Nanobody substitutions at a helical site on a DUF47 family protein

An arginine projected from a helix at the site examined here, offering a binder both a positive charge and a long stem to lie against. It belonged to the target, a DUF47 family protein from a Chlorobiaceae bacterium, and the binder was a nanobody. All structures and outcomes described here were model predictions, and none was tested by experiment.

Target sequence: MRANDLIKTIGNVIVEVDVIRSSLGRNTSDRVHLDNVRDELDTCQRKIVRSFIDENTEDFKKHAAALKEVDKELCRTIDDMKKLTETLANLDRFVSAVGKIVALIV

Starting nanobody: QVQLQESGGGLVQAGGSLRLSCAVSGITASGALMYWYRQAPGKQRELVAIINMNGFPGYADSAKGRFTISRDNTKNTVYLQMDNLKPEDTAVYYCNAFYDVVDYWGQGTQVTVSS

Predicted structure:
């Protein structure tokens, strides 16, 4: 996974998070959770856009592979509002994996 | 090095309560994503509760209103308080941590709810 693919992947998840946030008028805890996810992803995306990441390191390969697996699982649940708690769990994993990649910024 | 050890399971009558504990070592629990899962015989493992690094709890529909996840940072331990237990809550309960892009699992603790 290249850095440009990562930026696009984060952008797609932000769009999905915005759709879910807009539909949650009744659950303050889940809405606050999603608002924080959205803010963290936006911050991470901005850092990646403005930076250099060495894509050939073992750390990058590890974290990029982990992000790809988390994104796959996230895509399985994100469109099903009956699975909102599972989606929140996967969004937290996604944010954590993105954060590990941001930590590699040179 | 990362180890998760569940405890507090057992046999309880319907309507009773149990508190599960997940003792975390090798990492700080507040630096990981912490989850409770359960698996009944012949069923897929299912998410029960989440607590993220910011302390936001979340619950599966089957757990809402009856179960409470919490974290004690001074003891490096995550809890699942289970109230008004039902026979369908009978399962092995697993603690799970997501840390440094790796999932870690405990061995599980059996919860059996009799009618």
């Amino acid at each position: 996974m290249r850095a440009n693919d990562l930026i696009k992947t984060i952008g797609n998840v932000i769009v999905e998070v915005d759709v879910i946030r807009s539909s949650l008028g009744r659950n303050t805890s889940d809405r606050v959770h999603l608002d924080n996810v959205r803010d963290e992803l936006d911050t991470c995306q901005r850092k990646i856009v403005r930076s250099f990441i060495d894509e050939n390191t073992e750390d990058f390969k590890k974290h990029a592979a982990a992000l790809k697996e988390v994104d796959k699982e996230l895509c399985r649940t994100i469109d099903d509002m009956k699975k909102l708690t599972e989606t929140l769990a996967n969004l937290d994993r996604f944010v954590s994996a993105v954060g590990k990649i941001v930590a590699l910024i040179v | 090095q990362v180890q998760l050890q569940e405890s507090g399971g057992g046999l309880v009558q319907a309507g009773g309560s149990l508190r599960l504990s997940c003792a975390v070592s090798g990492i700080t629990a507040s630096g990981a994503l912490m989850y409770w899962y359960r698996q009944a015989p012949g069923k897929q493992r299912e998410l029960v509760a989440i607590i993220n690094m910011n302390g936001f709890p979340g619950y599966a529909d089957s757990a809402k209103g009856r179960f409470t996840i919490s974290r004690d940072n001074t003891k490096n331990t995550v809890y699942l308080q289970m109230d008004n237990l039902k026979p369908e809550d009978t399962a092995v309960y697993y603690c799970n941590a997501f840390y440094d892009v790796v999932d870690y699992w405990g061995q599980g603790t059996q919860v059996t709810v009799s009618s």

Numbering runs sequentially along each chain and follows no antibody scheme. In the starting model, that arginine, target Arg93, lay against binder Leu33, Tyr35 and Phe98, hydrogen-bonded to Tyr37 and Asn96, and formed a salt bridge with Asp103. The binder's CDR2 loop reached target Val32, His33 and Asn36, while CDR3 extended to Lys62 and Lys100. Each candidate was made from the baseline, meaning the best design up to that point, and compared with it.

Asp100Ile, in CDR3, was predicted to render the binder far less potent at binding the target than the starting design. The aspartate had formed salt bridges with target Lys62 and Lys100. Isoleucine still touched Lys100 but could not pair with either charge, and neighbouring binder Val101 lost its contact with Lys100. Hydrophobic contact was apparently a poor exchange for a carboxylate between lysines.

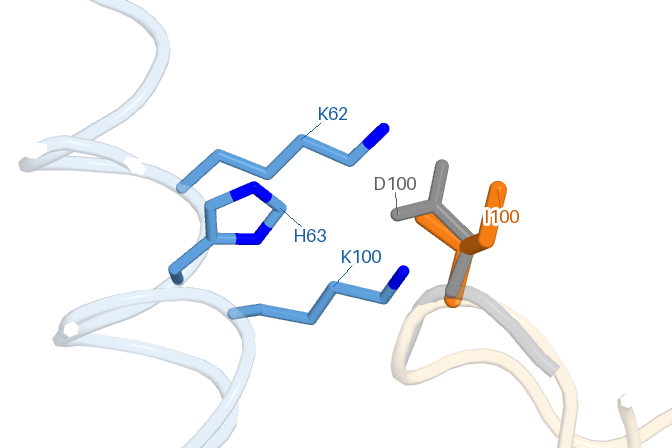
Asp100Ile near target Lys62, His63 and Lys100, with the old side chain in gray, the new one in orange and target residues in blue. Dashes in these pictures mark polar contacts in a single prediction; the text goes by what most predictions agree on, which may be fewer bonds.

Applied to the starting design, Tyr35Phe in CDR1 was predicted to be detrimental to binding. The ring still rested against target Ala89 and Arg93, but without its hydroxyl it could no longer hydrogen-bond to the Ala89 backbone. Binder Ile50 gained contact with target Asp92, which seemingly did not make up for that loss.

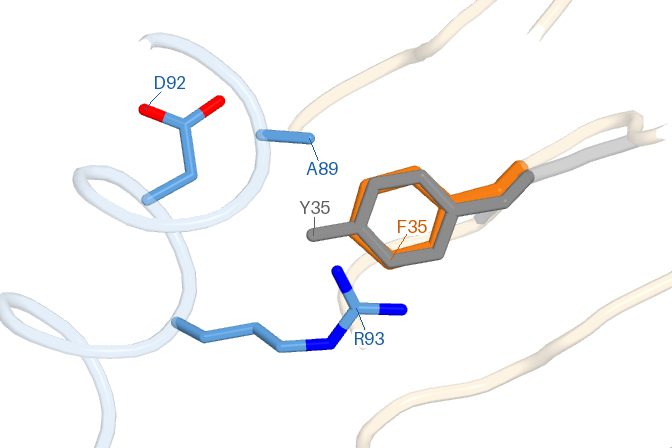
Tyr35Phe beside target Ala89, Asp92 and Arg93.

Phe98Tyr, in CDR3, was likely beneficial for binding according to the model, and it became the baseline. Both rings lay against target Arg93 and Ser96, and the added hydroxyl found no new partner. Tyrosine preserved the flat aromatic face that suits an arginine, but the contacts did not explain the gain.

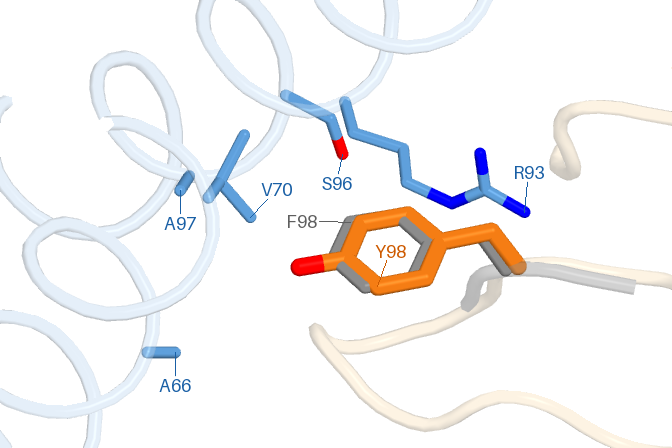
Phe98Tyr among target Ala66, Val70, Arg93, Ser96 and Ala97.

For predicted binding, Tyr35Glu/Asn52Leu/Pro57Thr was strongly detrimental, and the model could no longer place the binder reliably. In the baseline, Tyr35 had met target Ala89 and Arg93, Asn52 in CDR2 had hydrogen-bonded to His33 and Asp92, and Pro57 had only grazed Ser29. The candidate gave up both an aromatic ring and a polar amide, but no single substitution could be blamed.

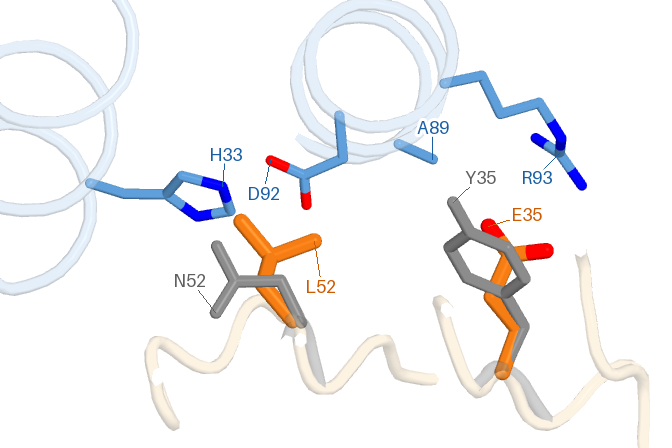
Tyr35Glu and Asn52Leu laid onto the earlier design's pose, with target His33, Ala89, Asp92 and Arg93.

Set against the baseline, Asn54Asp in CDR2 came out far worse in computed binding. The asparagine had hydrogen-bonded to target Asn36 and Glu40, whereas aspartate made no lasting contact. Binder Asn52 also lost its hydrogen bonds to His33 and Asp92, and Ile50 lost touch with Leu88. A negative charge beside Glu40 was probably repelled, unsettling the surrounding loop.

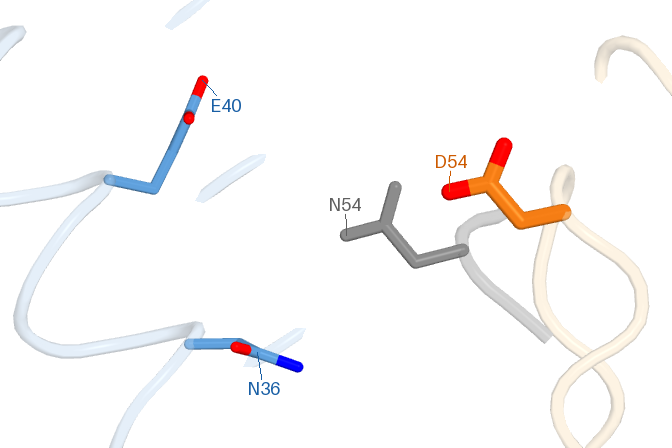
Asn54Asp beside target Asn36 and Glu40.

Leu33Tyr/Pro57Gln/Asp103Trp amounted to a large downgrade in predicted binding and left the binder's placement uncertain. Leu33 in CDR1 had rested against target Asp92 and Arg93, Asp103 in CDR3 had paired with Arg93, and Pro57 had been marginal. Crowding by larger rings and removal of the negative charge were both plausible causes, but this candidate could not separate them.

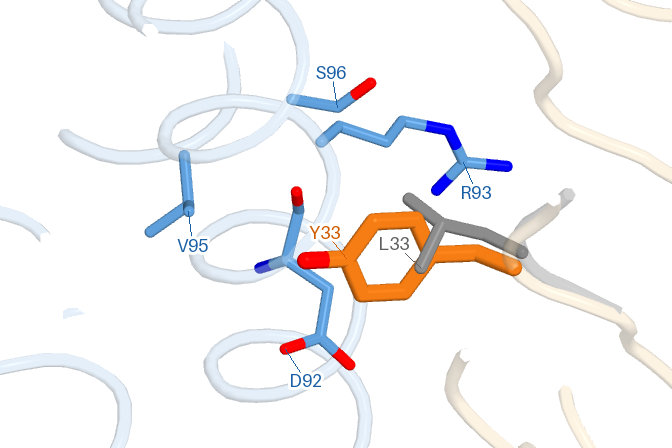
Leu33Tyr laid onto the earlier design's pose, with target Asp92, Arg93, Val95 and Ser96.

Phe56Glu, in CDR2, was expected to leave the binder far less potent at binding than the baseline. The phenyl ring had covered target Val32, His33 and Asn36, while glutamate found no stable partner. Binder Asn52 also came away from His33 and Asp92. This patch seemed to suit a broad nonpolar side chain, which may have helped hold the rest of the loop against the target.

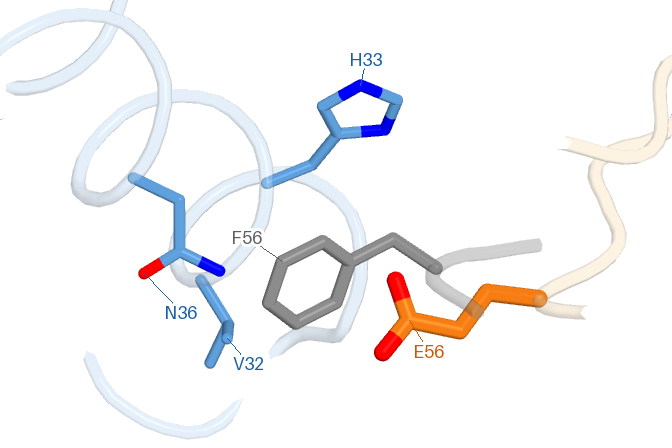
Phe56Glu near target Val32, His33 and Asn36.

Applied to the baseline, Val101Tyr in CDR3 was predicted to be beneficial for binding, and it was carried forward alongside Tyr98. Valine had touched target His63, Ala66, Ala97 and Lys100. Tyrosine exchanged Lys100 for Lys62 and added a hydrogen bond to His63. Elsewhere, binder Ile50 and Asn52 settled against His33, and Asn52 hydrogen-bonded to Asn36. In return, Tyr35 lost its bond to Ala89, and both Tyr35 and Tyr37 let go of Arg93. The longer side chain appeared to shift the whole interface, with gains outweighing losses.

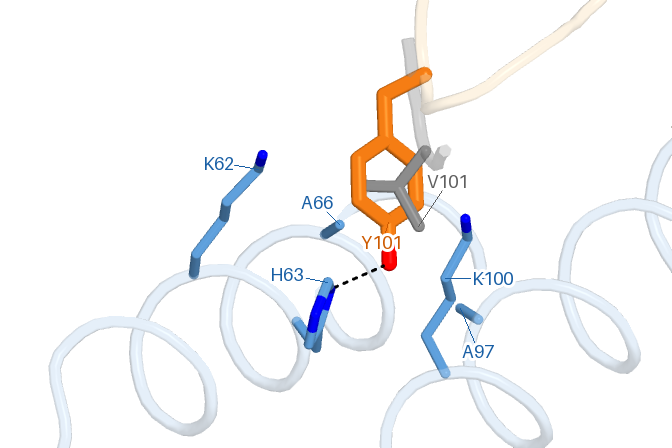
Val101Tyr among target Lys62, His63, Ala66, Ala97 and Lys100.

Asp103Phe was likely very detrimental to binding relative to this baseline, as the model found no dependable arrangement for the complex. The aspartate had formed a salt bridge with target Arg93, which a phenyl ring cannot do. Because this substitution stood alone, it suggested that losing Asp103 could also have been enough to undermine the earlier candidate containing Asp103Trp.

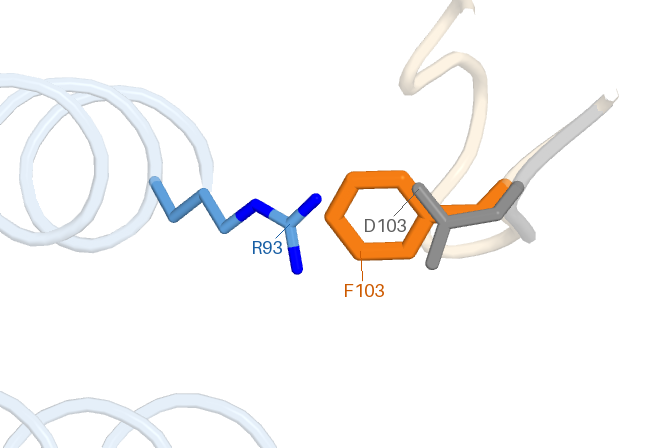
Asp103Phe laid onto the earlier design's pose, with target Arg93.

For predicted binding, Asn96Gln in CDR3 was about neutral, so the baseline stayed. Although Asn96 had hydrogen-bonded to target Arg93 in the starting design, it only brushed that residue here, and glutamine did the same. Lengthening a loosely engaged amide seemed to matter little.

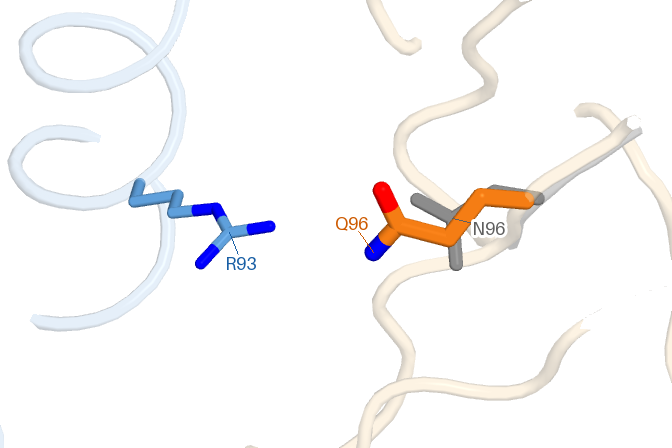
Asn96Gln near target Arg93.

Compared with the baseline, Leu33Tyr/Phe56Thr/Asn96Ser came out far worse in computed binding, with no trustworthy placement on the target. Leu33 had lain against target Asp92 and Arg93, and Asn96 had been only lightly engaged. Phe56 had covered Val32, His33 and Asn36, with its backbone hydrogen-bonded to His33. Losing that ring was a plausible cause, given Phe56Glu, but Leu33Tyr had now appeared in another unfavorable combination, and neither was isolated here.

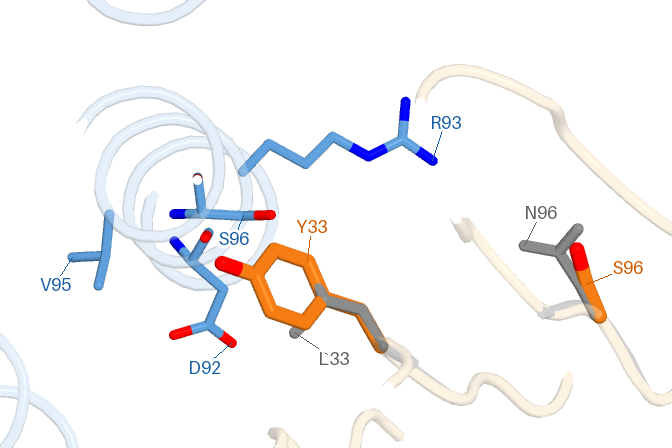
Leu33Tyr and Asn96Ser laid onto the earlier design's pose, with target Asp92, Arg93, Val95 and Ser96.

Asn54Ala amounted to a roughly neutral substitution for predicted binding and was not kept. The asparagine's hydrogen bond to target Glu40 disappeared, and alanine made only glancing contact with Asn36 and Glu40. That bond therefore seemed dispensable, supporting the inference that Asn54Asp had suffered from the charge it added more than from the amide it removed.

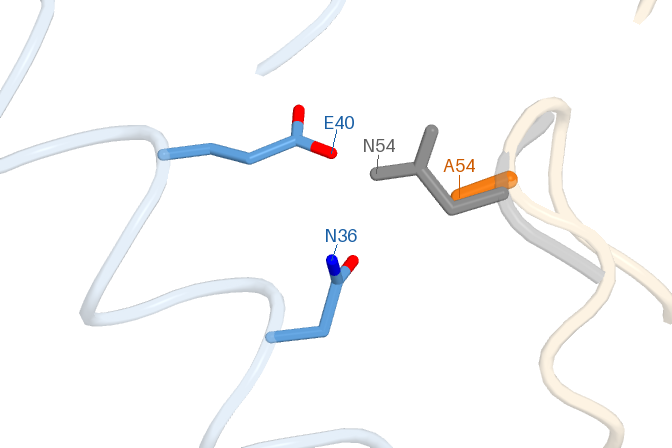
Asn54Ala beside target Asn36 and Glu40.

Pro57Ile/Tyr98Phe/Tyr101Val was predicted to render the binder more potent at binding, and it became the baseline. Pro57 in CDR2 had by then been making a backbone hydrogen bond to target His33, whereas Ile57 had no persistent target contact. Phe98 touched Ser96 as well as Arg93, and Val101 gave up Lys62 and His63 while regaining Lys100. Binder Tyr35 recovered its bond to Ala89, and both Tyr35 and Tyr37 returned to Arg93, while the contacts that Ile50 and Asn52 had gained with Val101Tyr disappeared. With positions 98 and 101 restored, only Pro57Ile distinguished this design from the start. Replacing a rigid proline may have let CDR2 settle better, although Ile57's own contacts offered no explanation.

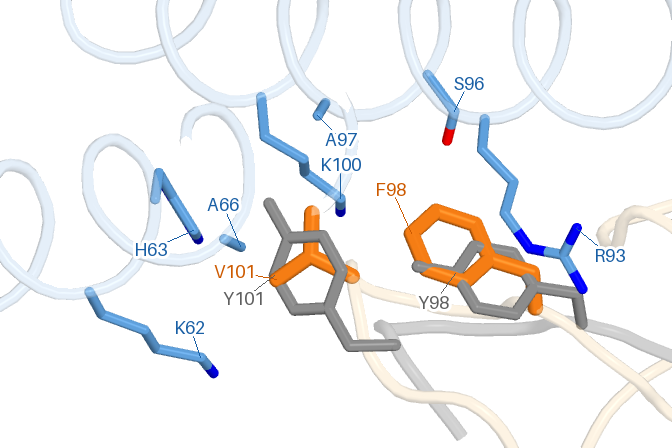
Tyr101Val and Tyr98Phe among target Lys62, His63, Ala66, Arg93, Ser96, Ala97 and Lys100.

Applied to that baseline, Tyr35Met/Ile50Lys/Asp103Glu was predicted to be strongly detrimental to binding. Methionine kept contact with target Arg93 but lost Ala89 and its backbone hydrogen bond. Lys50 in CDR2 kept Leu88 and Ala89, lost Thr85 and gained a salt bridge to Asp92, while Glu103 preserved the pairing with Arg93. Binder Leu33 and Asn96 both disengaged from Arg93. The new salt bridge apparently could not offset a looser fit around the arginine, though each substitution's share remained unknown.

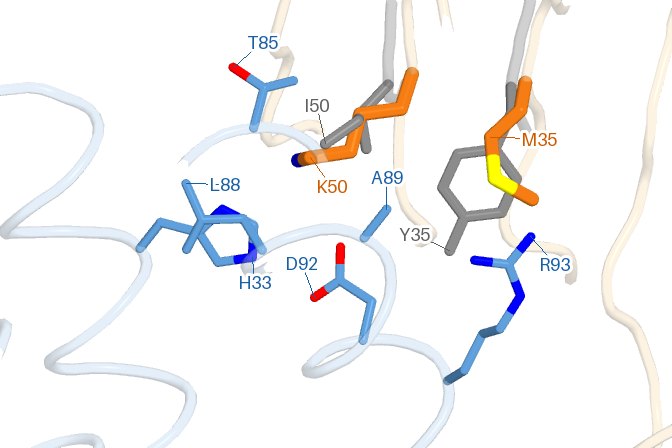
Ile50Lys and Tyr35Met among target His33, Thr85, Leu88, Ala89, Asp92 and Arg93.

Phe98Leu was likely very detrimental to binding, and the modelled complex lost any well-defined arrangement. Phenylalanine had lain against target Arg93 and Ser96. Leucine is also hydrophobic, but it is smaller and lacks a flat face. Since both phenylalanine and tyrosine had served here, the position appeared to need an aromatic ring.

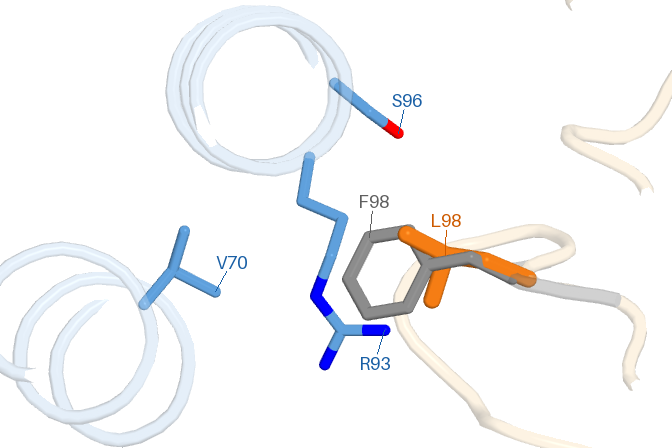
Phe98Leu laid onto the earlier design's pose, with target Val70, Arg93 and Ser96.

For predicted binding, Tyr59Phe in CDR2 was about neutral, and the baseline was retained. Either residue hydrogen-bonded to target Thr85 through its own backbone, so the hydroxyl probably had little to contribute. The same chemical change had been costly at position 35, where the hydroxyl had a partner.

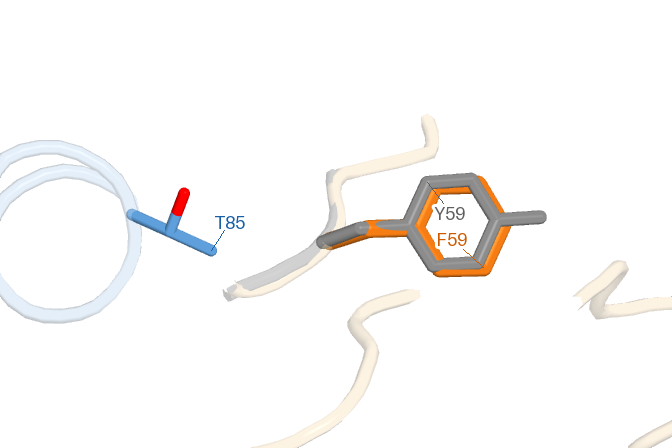
Tyr59Phe beside target Thr85.

The best design overall was the one produced by Pro57Ile/Tyr98Phe/Tyr101Val. Its only net substitution was Pro57Ile, yet it was predicted to bind far better than the start, with a confidently modelled interface.

Final nanobody: QVQLQESGGGLVQAGGSLRLSCAVSGITASGALMYWYRQAPGKQRELVAIINMNGFIGYADSAKGRFTISRDNTKNTVYLQMDNLKPEDTAVYYCNAFYDVVDYWGQGTQVTVSS

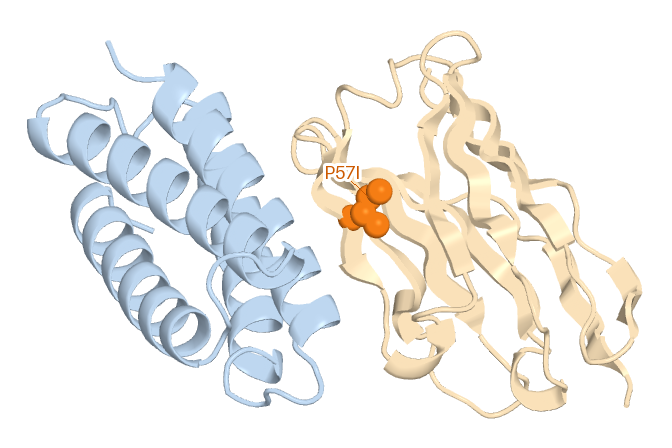
The whole final complex, with the target in pale blue, the binder in pale orange and the side chain that differs from the start as orange spheres.

The predictions favored a binder that surrounded target Arg93, with an aromatic ring at position 98, aspartate at 103 and tyrosine at 35, whose hydroxyl could reach the Ala89 backbone. They also favored Asp100 between target Lys62 and Lys100, and Phe56 over Val32, His33 and Asn36. Isoleucine was preferred to proline at 57, probably for an indirect reason. Tyrosine at 98 and 101 helped while Pro57 was present but was never tried with Ile57. Leu33, Ile50 and Asn52 were changed only in unfavorable combinations, so keeping them was the cautious choice, while positions 54, 59 and 96 tolerated alanine, phenylalanine and glutamine respectively. The changes to avoid were hydrophobic replacements for Asp100 or Asp103, a negative charge at 54 or 56, and loss of the ring at 98 or the hydroxyl at 35.